Side-chain replacements in a minibinder against a sigma-70 domain protein

The target was an RNA polymerase sigma-70 domain-containing protein from Bacillota: MKSFPNPLTPSEEKYYIRKYTEGDLEAKHILIERNLRLVAHVIKKYQNSEEDPEDLISIGTIGLIKAVVTFNPDKGNRLAAYASRCIENEILMYLRSKKKAAKEISLYEPIGTDREGNEIKLYDIIETDEEEVAEKNSPKRKYTDTL

The starting design was a 79-residue minibinder: MSDDEVEQLVLKFLERRKSQGREALEEKMLKIALRIYKEAKKFDDDDFDDDFDDDFSEDEIKELVKDMVDVIKSFFEKN

Computed backbone of the complex, before any changes:
């Protein structure tokens, strides 16, 4: 397998954005293809997570196409800068959903956080002192609600 | 992991996804996209980056996924 195609030059980017705005759907695909490398750059930050790399990549490609279809060239940003933020936002939302599911499981474990070795949650069950009392959302046993 | 290693990981992923059947690939990506969509709807809109105006409908998410699958399927044919 070779490498990613080179990034768009500023003039190429302007040209393809104009063509896409005029209704050229192939320009849309070129904008996506020439920015696929951004997915790799953004997911690099998340390689230490316990997430499946294939899921991170899928999420990143979804963020990229969202960026291409919502990009407003009149805001003065380059597409790459905007797309990088969109990709990262998509990853963060996914991780938030996964973190919430893991939190639901661990909420039935009242004993430790990893902060002092007493609690094992990523934010302090002890330090929050149940300030939110997330238990009130769903007091049932279907997920961990005991922080 | 270096930038080059992550880039090769992504390229291998795209190559593998290209060889999947279109419907299987669409199903996998749609599950992920809808999971994110549903999670985003649970939160107040103020919790998200206000520079990113994301008013996609579920039907629009499906179309985005189809478009991305088209890109993946055609990506390596240009080589």

All structures and binding effects described here were computed, and none was measured experimentally.

The site was broad and mostly helical. Binder helix 1 lay across target Phe4, Ala40 and Ile57, helix 2 ran from target Ile62 toward Met93, and helix 3 covered target Ile65, Ile32 and Glu33. An acidic binder loop reached target Arg85 and Lys66. Each mutant was made from, and compared with, the best design so far, called the reference.

1. The binder with Phe13Met + Met29Glu + Glu39Gln was predicted to bind far less avidly than the starting reference. Binder Phe13 had rested against target Glu54, Ile57 and Ser58, Met29 had grazed target Ser58, Thr61 and Ile62, and Glu39 had met target Met93 and Ser97. The mutant could not be placed reliably, so an unwelcome charge at position 29 was only one possible cause.

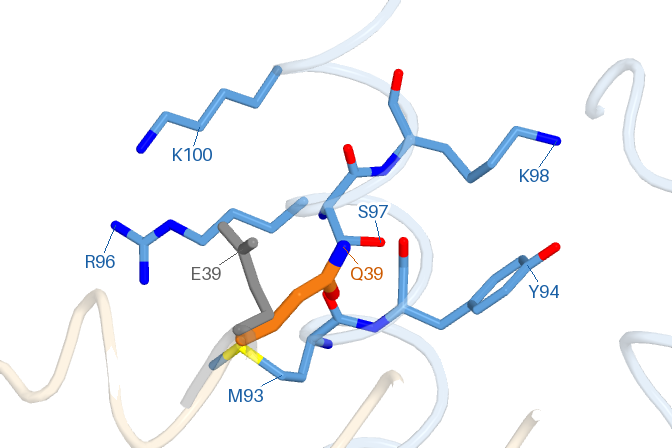
Glu39Gln overlaid on the earlier pose near target Met93 and Ser97, with the old side chain gray, the new one orange and target residues blue. The close-ups each come from a single predicted structure, whose polar contacts are dashed; the description keeps to bonds found in a majority of the models.

2. The computed outcome of Phe13His + Glu15Asp + Ile36Trp was a large loss of binding. In helix 2, Trp36 kept target Ile59 and Tyr94 but gave up Glu90 and Met93. In helix 1, His13 lost target Ser58, and Asp15 only brushed target Lys2. The whole binder shifted, perhaps to accommodate the bulky indole, although no replacement was tested alone.

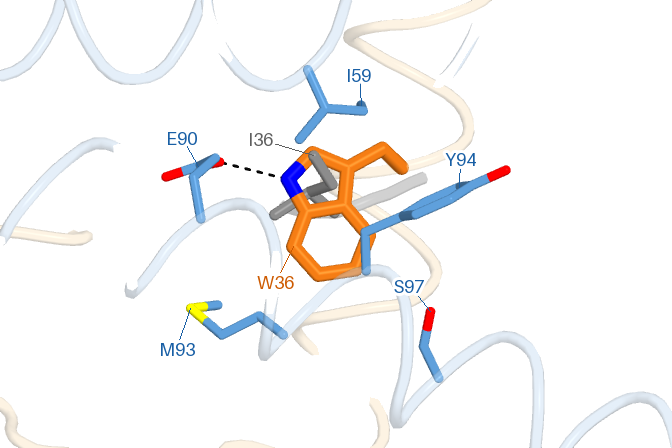
Ile36Trp with target Ile59, Glu90, Met93 and Tyr94.

3. When Arg35Gln + Leu64Ile + Phe75Arg was introduced, predicted binding weakened. Phe75 in helix 3 had covered target Pro5, Glu33 and Leu36; arginine formed salt bridges with target Glu26 and Glu33 but abandoned the nonpolar partners. Binder Ile64 lost target Val69, and Gln35 scarcely reached target Tyr94 and Ser97. The new charge pairing apparently did not repay the lost packing.

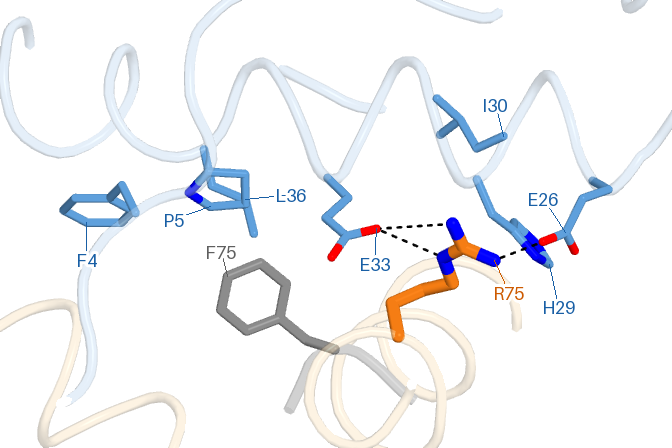
Phe75Arg with target Pro5, Glu26, Glu33 and Leu36.

4. With the reference as the baseline, Met29Tyr sharply lowered predicted affinity. This helix 2 methionine had only skimmed target Ser58, Thr61 and Ile62, yet replacing it alone left no dependable model of the complex. Taken with the earlier glutamate, this suggested a confined space suited to a flexible, nonpolar side chain, or a role in the binder's own fold.

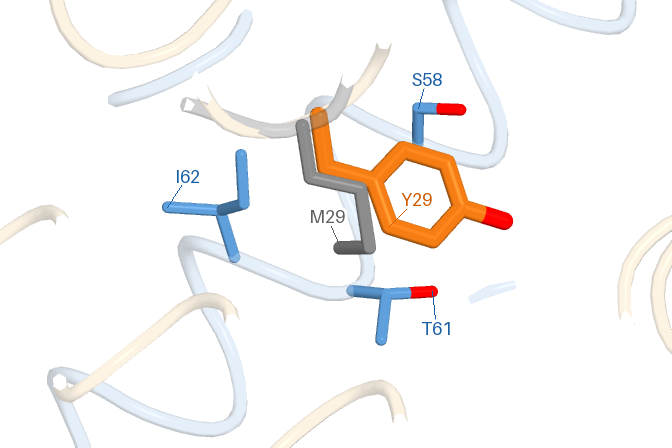
Met29Tyr with target Ser58, Thr61 and Ile62.

5. Glu15Phe + Ile36Met + Phe43Arg made for a worse binder in the calculation. Binder Met36 kept the isoleucine's partners, and Phe15 found none. Phe43 in helix 2 had lain against target Met93 and Arg96, whereas arginine lost that packing and set a positive charge beside target Arg96. Repulsion was plausible, although binder Ile32 and Ala33 also parted from target Ile62.

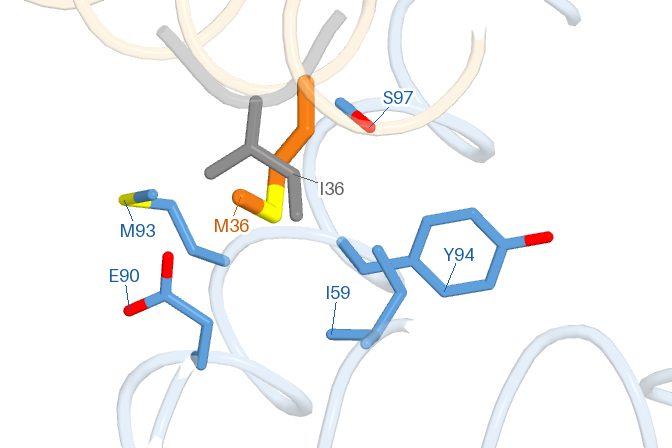
Ile36Met with target Ile59, Glu90, Met93 and Tyr94.

6. Val6Ile + Ile36Gln + Met68Leu shifted predicted binding favorably, and this mutant became the reference. Binder Gln36 left target Met93 but stayed against Ile59 and Tyr94, and hydrogen-bonded to the side chain and backbone of target Glu90, which isoleucine could not do. Binder Leu68 exchanged target Ile32 for Ile62, while Ile6 retained only target Ala40. The amide offered an attractive explanation, but its contribution was not isolated.

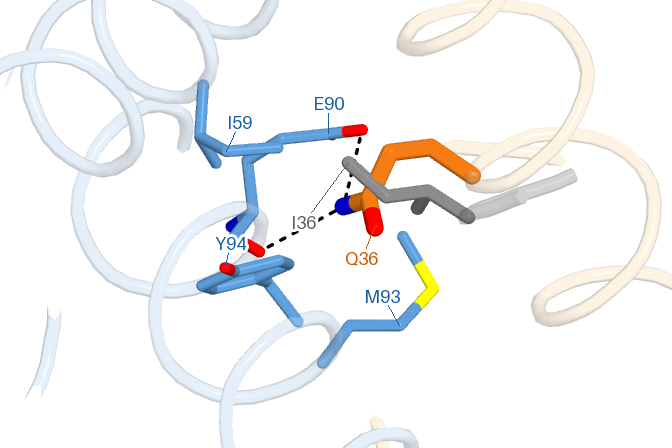
Ile36Gln with target Ile59, Glu90, Met93 and Tyr94.

7. The binder with Asp53Thr was expected to bind about as avidly as the reference, and was not kept. Neither side chain at this loop position engaged the target steadily, so the lost charge probably mattered little. Binder Ile6 picked up target Ile43 without evident benefit.

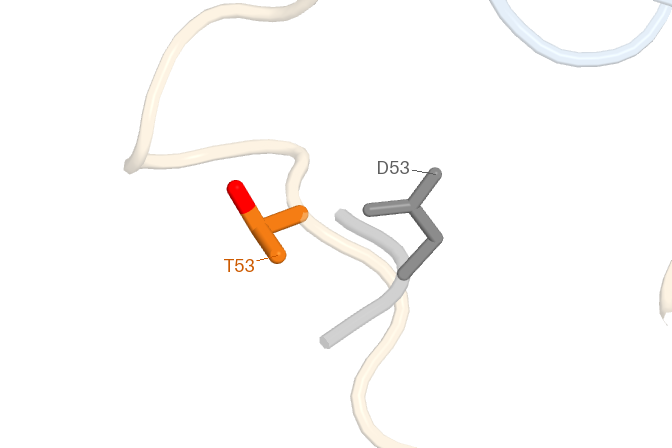
Asp53Thr, with no target residue near enough to be drawn.

8. The modelled outcome of Glu7Phe + Gln8Ile + Leu68Trp was a loss of binding. In helix 1, Phe7 still touched target Phe4 and Arg37 and added Ala40, but forfeited the salt bridge to Arg37. Binder Ile8 lost target Met1 and the hydrogen bond to the target Lys2 backbone. Binder Trp68, Met29 and Ile32 all came away from target Ile62. Lost polar pairing and central crowding could both have contributed.

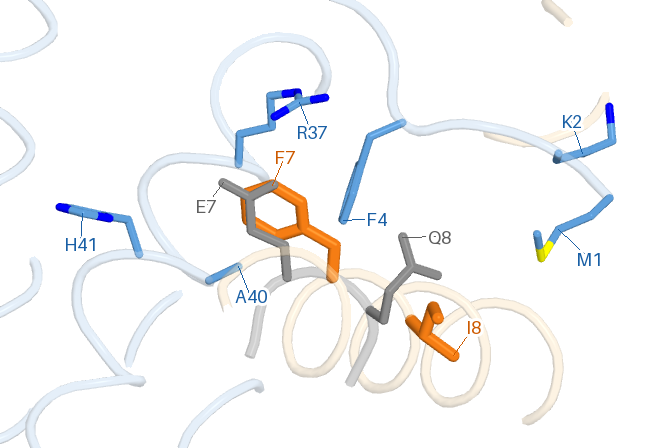
Glu7Phe + Gln8Ile with target Met1, Lys2, Phe4 and Arg37.

9. Once Glu7Arg + Arg17His + Ala33Gly was introduced, computed binding weakened. The charge reversal at binder position 7 removed the salt bridge to target Arg37, and His17 touched target Glu54 without the former ionic pairing. In helix 2, Gly33 lacked the methyl group that had met target Ile62. Each replacement removed something, so blame could not be apportioned.

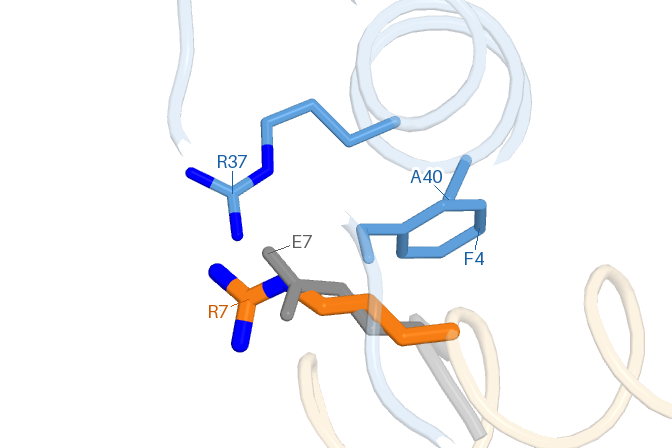
Glu7Arg with target Phe4, Arg37 and Ala40.

10. Asp49Asn kept predicted affinity near the reference baseline and was not carried forward. This loop aspartate had paired with target Arg85 in the starting design, but neither it in the current reference nor the asparagine held a persistent contact. That pairing seemed to be intermittent and dispensable.

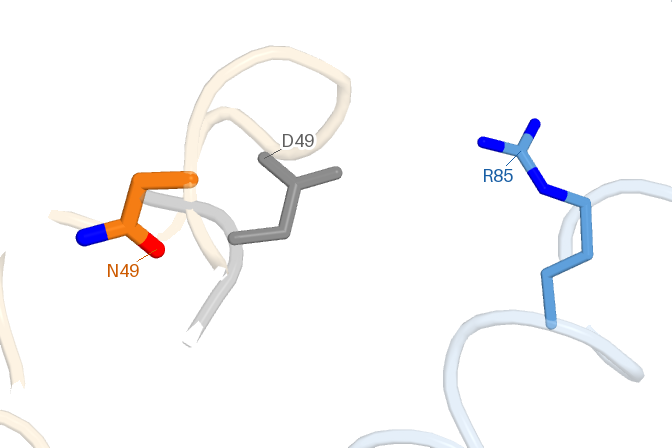
Asp49Asn with target Arg85.

11. Tyr37Asn + Glu39Leu + Asp54Phe made for a better predicted binder, which became the reference. Loop residue Asp54 had lacked a stable partner, whereas phenylalanine settled against target Lys66, Thr70 and Cys86. Binder Leu39 met target Ser97 as glutamate had, and position 37 stayed off the interface. The added ring packing was the likeliest source of the gain, though it was never tested separately.

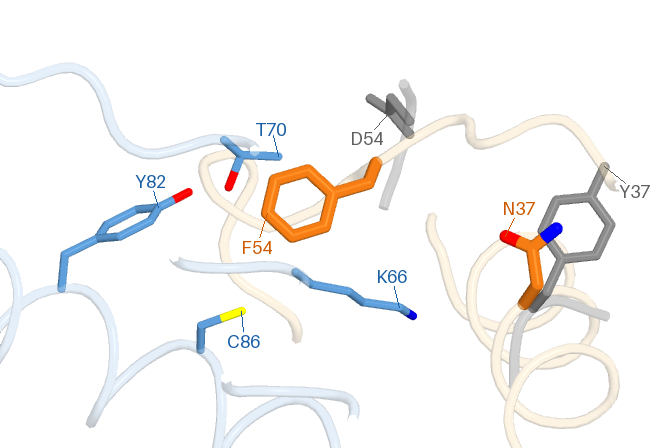
Asp54Phe + Tyr37Asn with target Lys66, Thr70, Tyr82 and Cys86.

12. Val10Ala + Arg17Lys + Leu68Phe, placed in the new reference, shifted modelled binding unfavorably. Val10 in helix 1 had sat among target Phe4, Ala40 and Ile57, and alanine no longer reached Ala40. Binder Lys17 kept its charge but lost the salt bridge to target Glu54, perhaps for want of arginine's reach. Binder Phe68 added target Ile65, evidently without compensating.

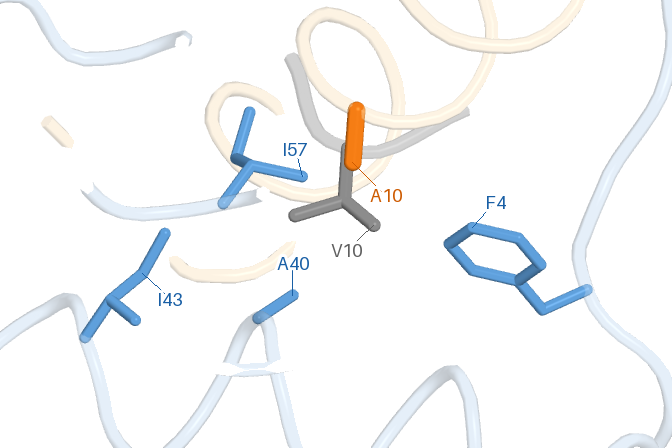
Val10Ala with target Phe4, Ala40, Ile43 and Ile57.

13. The binder with Ala40Leu + Phe54Ile + Leu64Asn was expected to bind much less avidly than the reference. Binder Ala40 had adjoined target Met93, Phe54 had covered target Lys66, Thr70 and Cys86, and Leu64 had met target Ile65 and Val69. No trustworthy arrangement emerged for the mutant. Crowding, loss of the ring and a polar amide facing nonpolar surface were all possible causes.

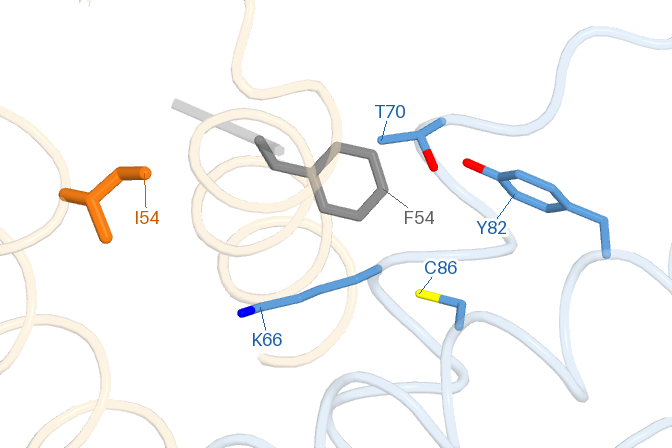
Phe54Ile overlaid on the earlier pose, with target Lys66, Thr70, Tyr82 and Cys86.

14. The predicted result of Ile6Trp + Asp46Thr + Leu64Ile was a loss of binding. Binder Trp6 kept the isoleucine's partners and added a hydrogen bond to the target Ala40 backbone, but farther along helix 1, Arg17 lost its salt bridge to target Glu54. Binder Ile64 again missed target Val69, and loop position 46 remained unengaged. The local gain seemed outweighed by losses elsewhere.

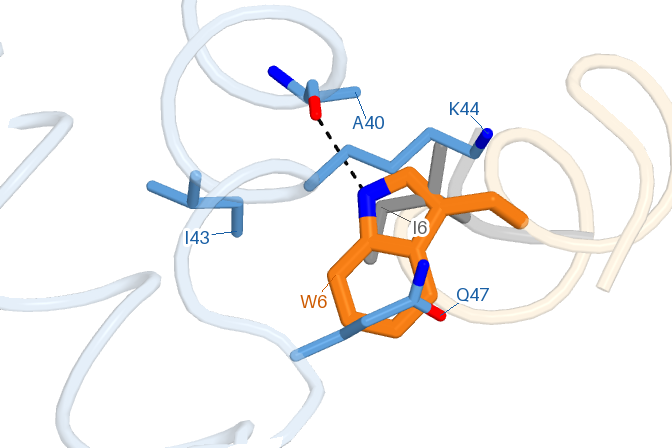
Ile6Trp with target Ala40, Ile43, Lys44 and Gln47.

15. When Leu39Ile was introduced, computed binding stayed about the same, and leucine was retained. Both isomers touched target Ser97 from helix 2, and isoleucine also reached target Met93. This position appeared indifferent to where the side chain branched.

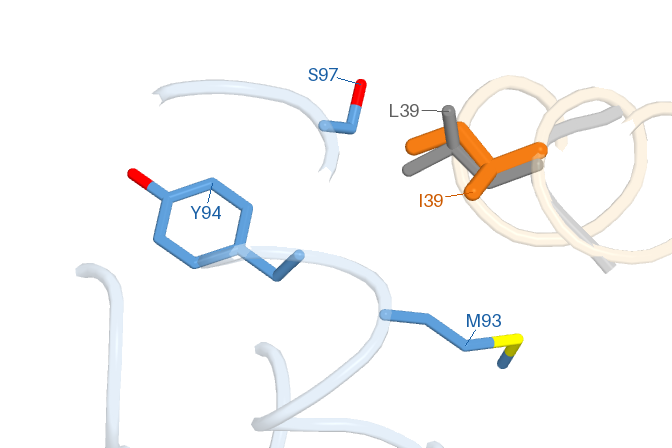
Leu39Ile with target Met93, Tyr94 and Ser97.

16. Relative to the reference, Asp3Trp + Glu7Trp + Leu14Trp lowered predicted affinity. The helix 1 indoles all found partners: Trp3 hydrogen-bonded to target His41, Trp7 spread onto target Leu36 and Ala40, and Trp14 reached target Ile57 and Thr61. However, the salt bridges to target Lys44 and Arg37 disappeared, suggesting that this basic patch valued complementary charge above extra bulk.

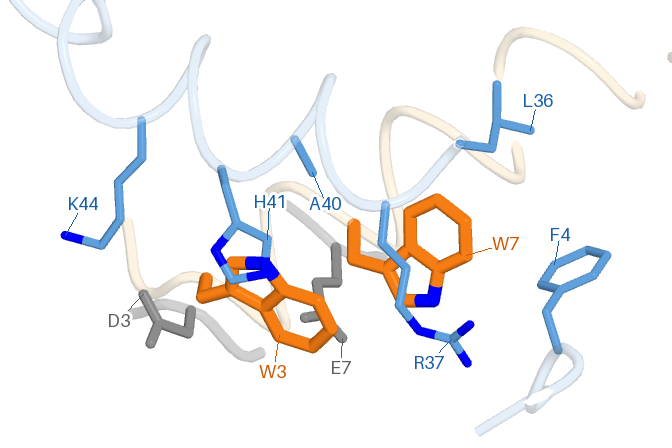
Glu7Trp + Asp3Trp with target Phe4, Arg37, His41 and Lys44.

17. Lys78Arg made for a better binder in the prediction and was kept. At the end of helix 3, lysine had paired with target Glu26; arginine preserved that salt bridge while also pairing with and lying against target Glu33. Binder Asn79 gained contact with target Pro5 and a hydrogen bond to Glu33. The gain belonged to this replacement alone, probably because the broad guanidinium group could span the neighboring carboxylates.

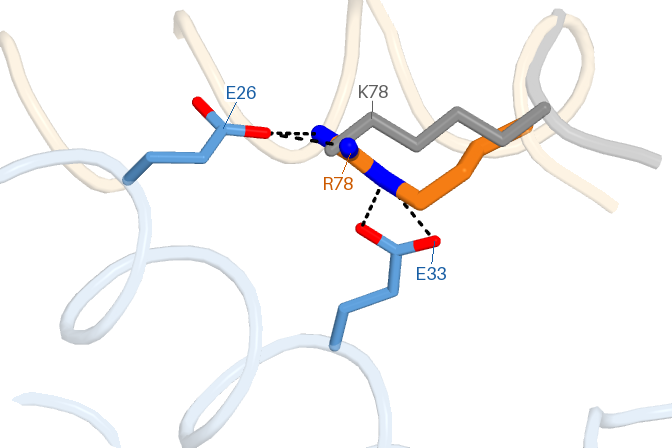
Lys78Arg with target Glu26 and Glu33.

The best design overall carried Val6Ile + Ile36Gln + Tyr37Asn + Glu39Leu + Asp54Phe + Met68Leu + Lys78Arg. Its interface was modelled with confidence, and it was predicted to bind far better than the start.

Its sequence was: MSDDEIEQLVLKFLERRKSQGREALEEKMLKIALRQNKLAKKFDDDDFDDDFDFDFSEDEIKELVKDLVDVIKSFFERN

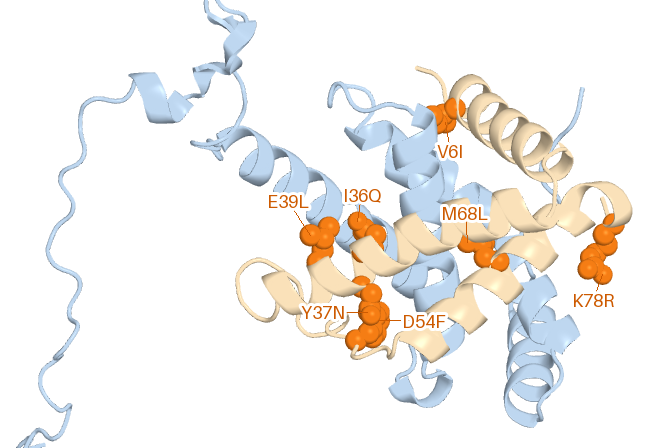
The final complex, with the target pale blue, the binder pale orange and side chains that differ from the start as orange spheres.

The predictions favored a closely fitted nonpolar interface bordered by matched charges. On helix 1, that meant Val10 and Phe13 against target Ile57, acids at positions 3 and 7 for target Lys44 and Arg37, and Arg17 for target Glu54. On helix 2, they favored Met29 beside target Ile62, a hydrogen-bonding Gln36 at target Glu90, and a small Ala40 with an aromatic Phe43 over target Met93. The loop did best with Phe54 against target Lys66, Thr70 and Cys86. Helix 3 did best with leucines at 64 and 68 along the target helix bearing Thr61 and Val69, Phe75 against target Pro5 and Leu36, and Arg78 between target Glu26 and Glu33. Of these preferences, only those at binder positions 29 and 78 rested on single replacements; the others were inferred from combinations.

The predictions disfavored tyrosine at binder position 29, along with mutants that traded helix 1 salt bridges for aromatic bulk, put large rings at 36 or 68, or made 43, 64 or 75 polar. Modest replacements at binder positions 39, 49 and 53 made little computed difference.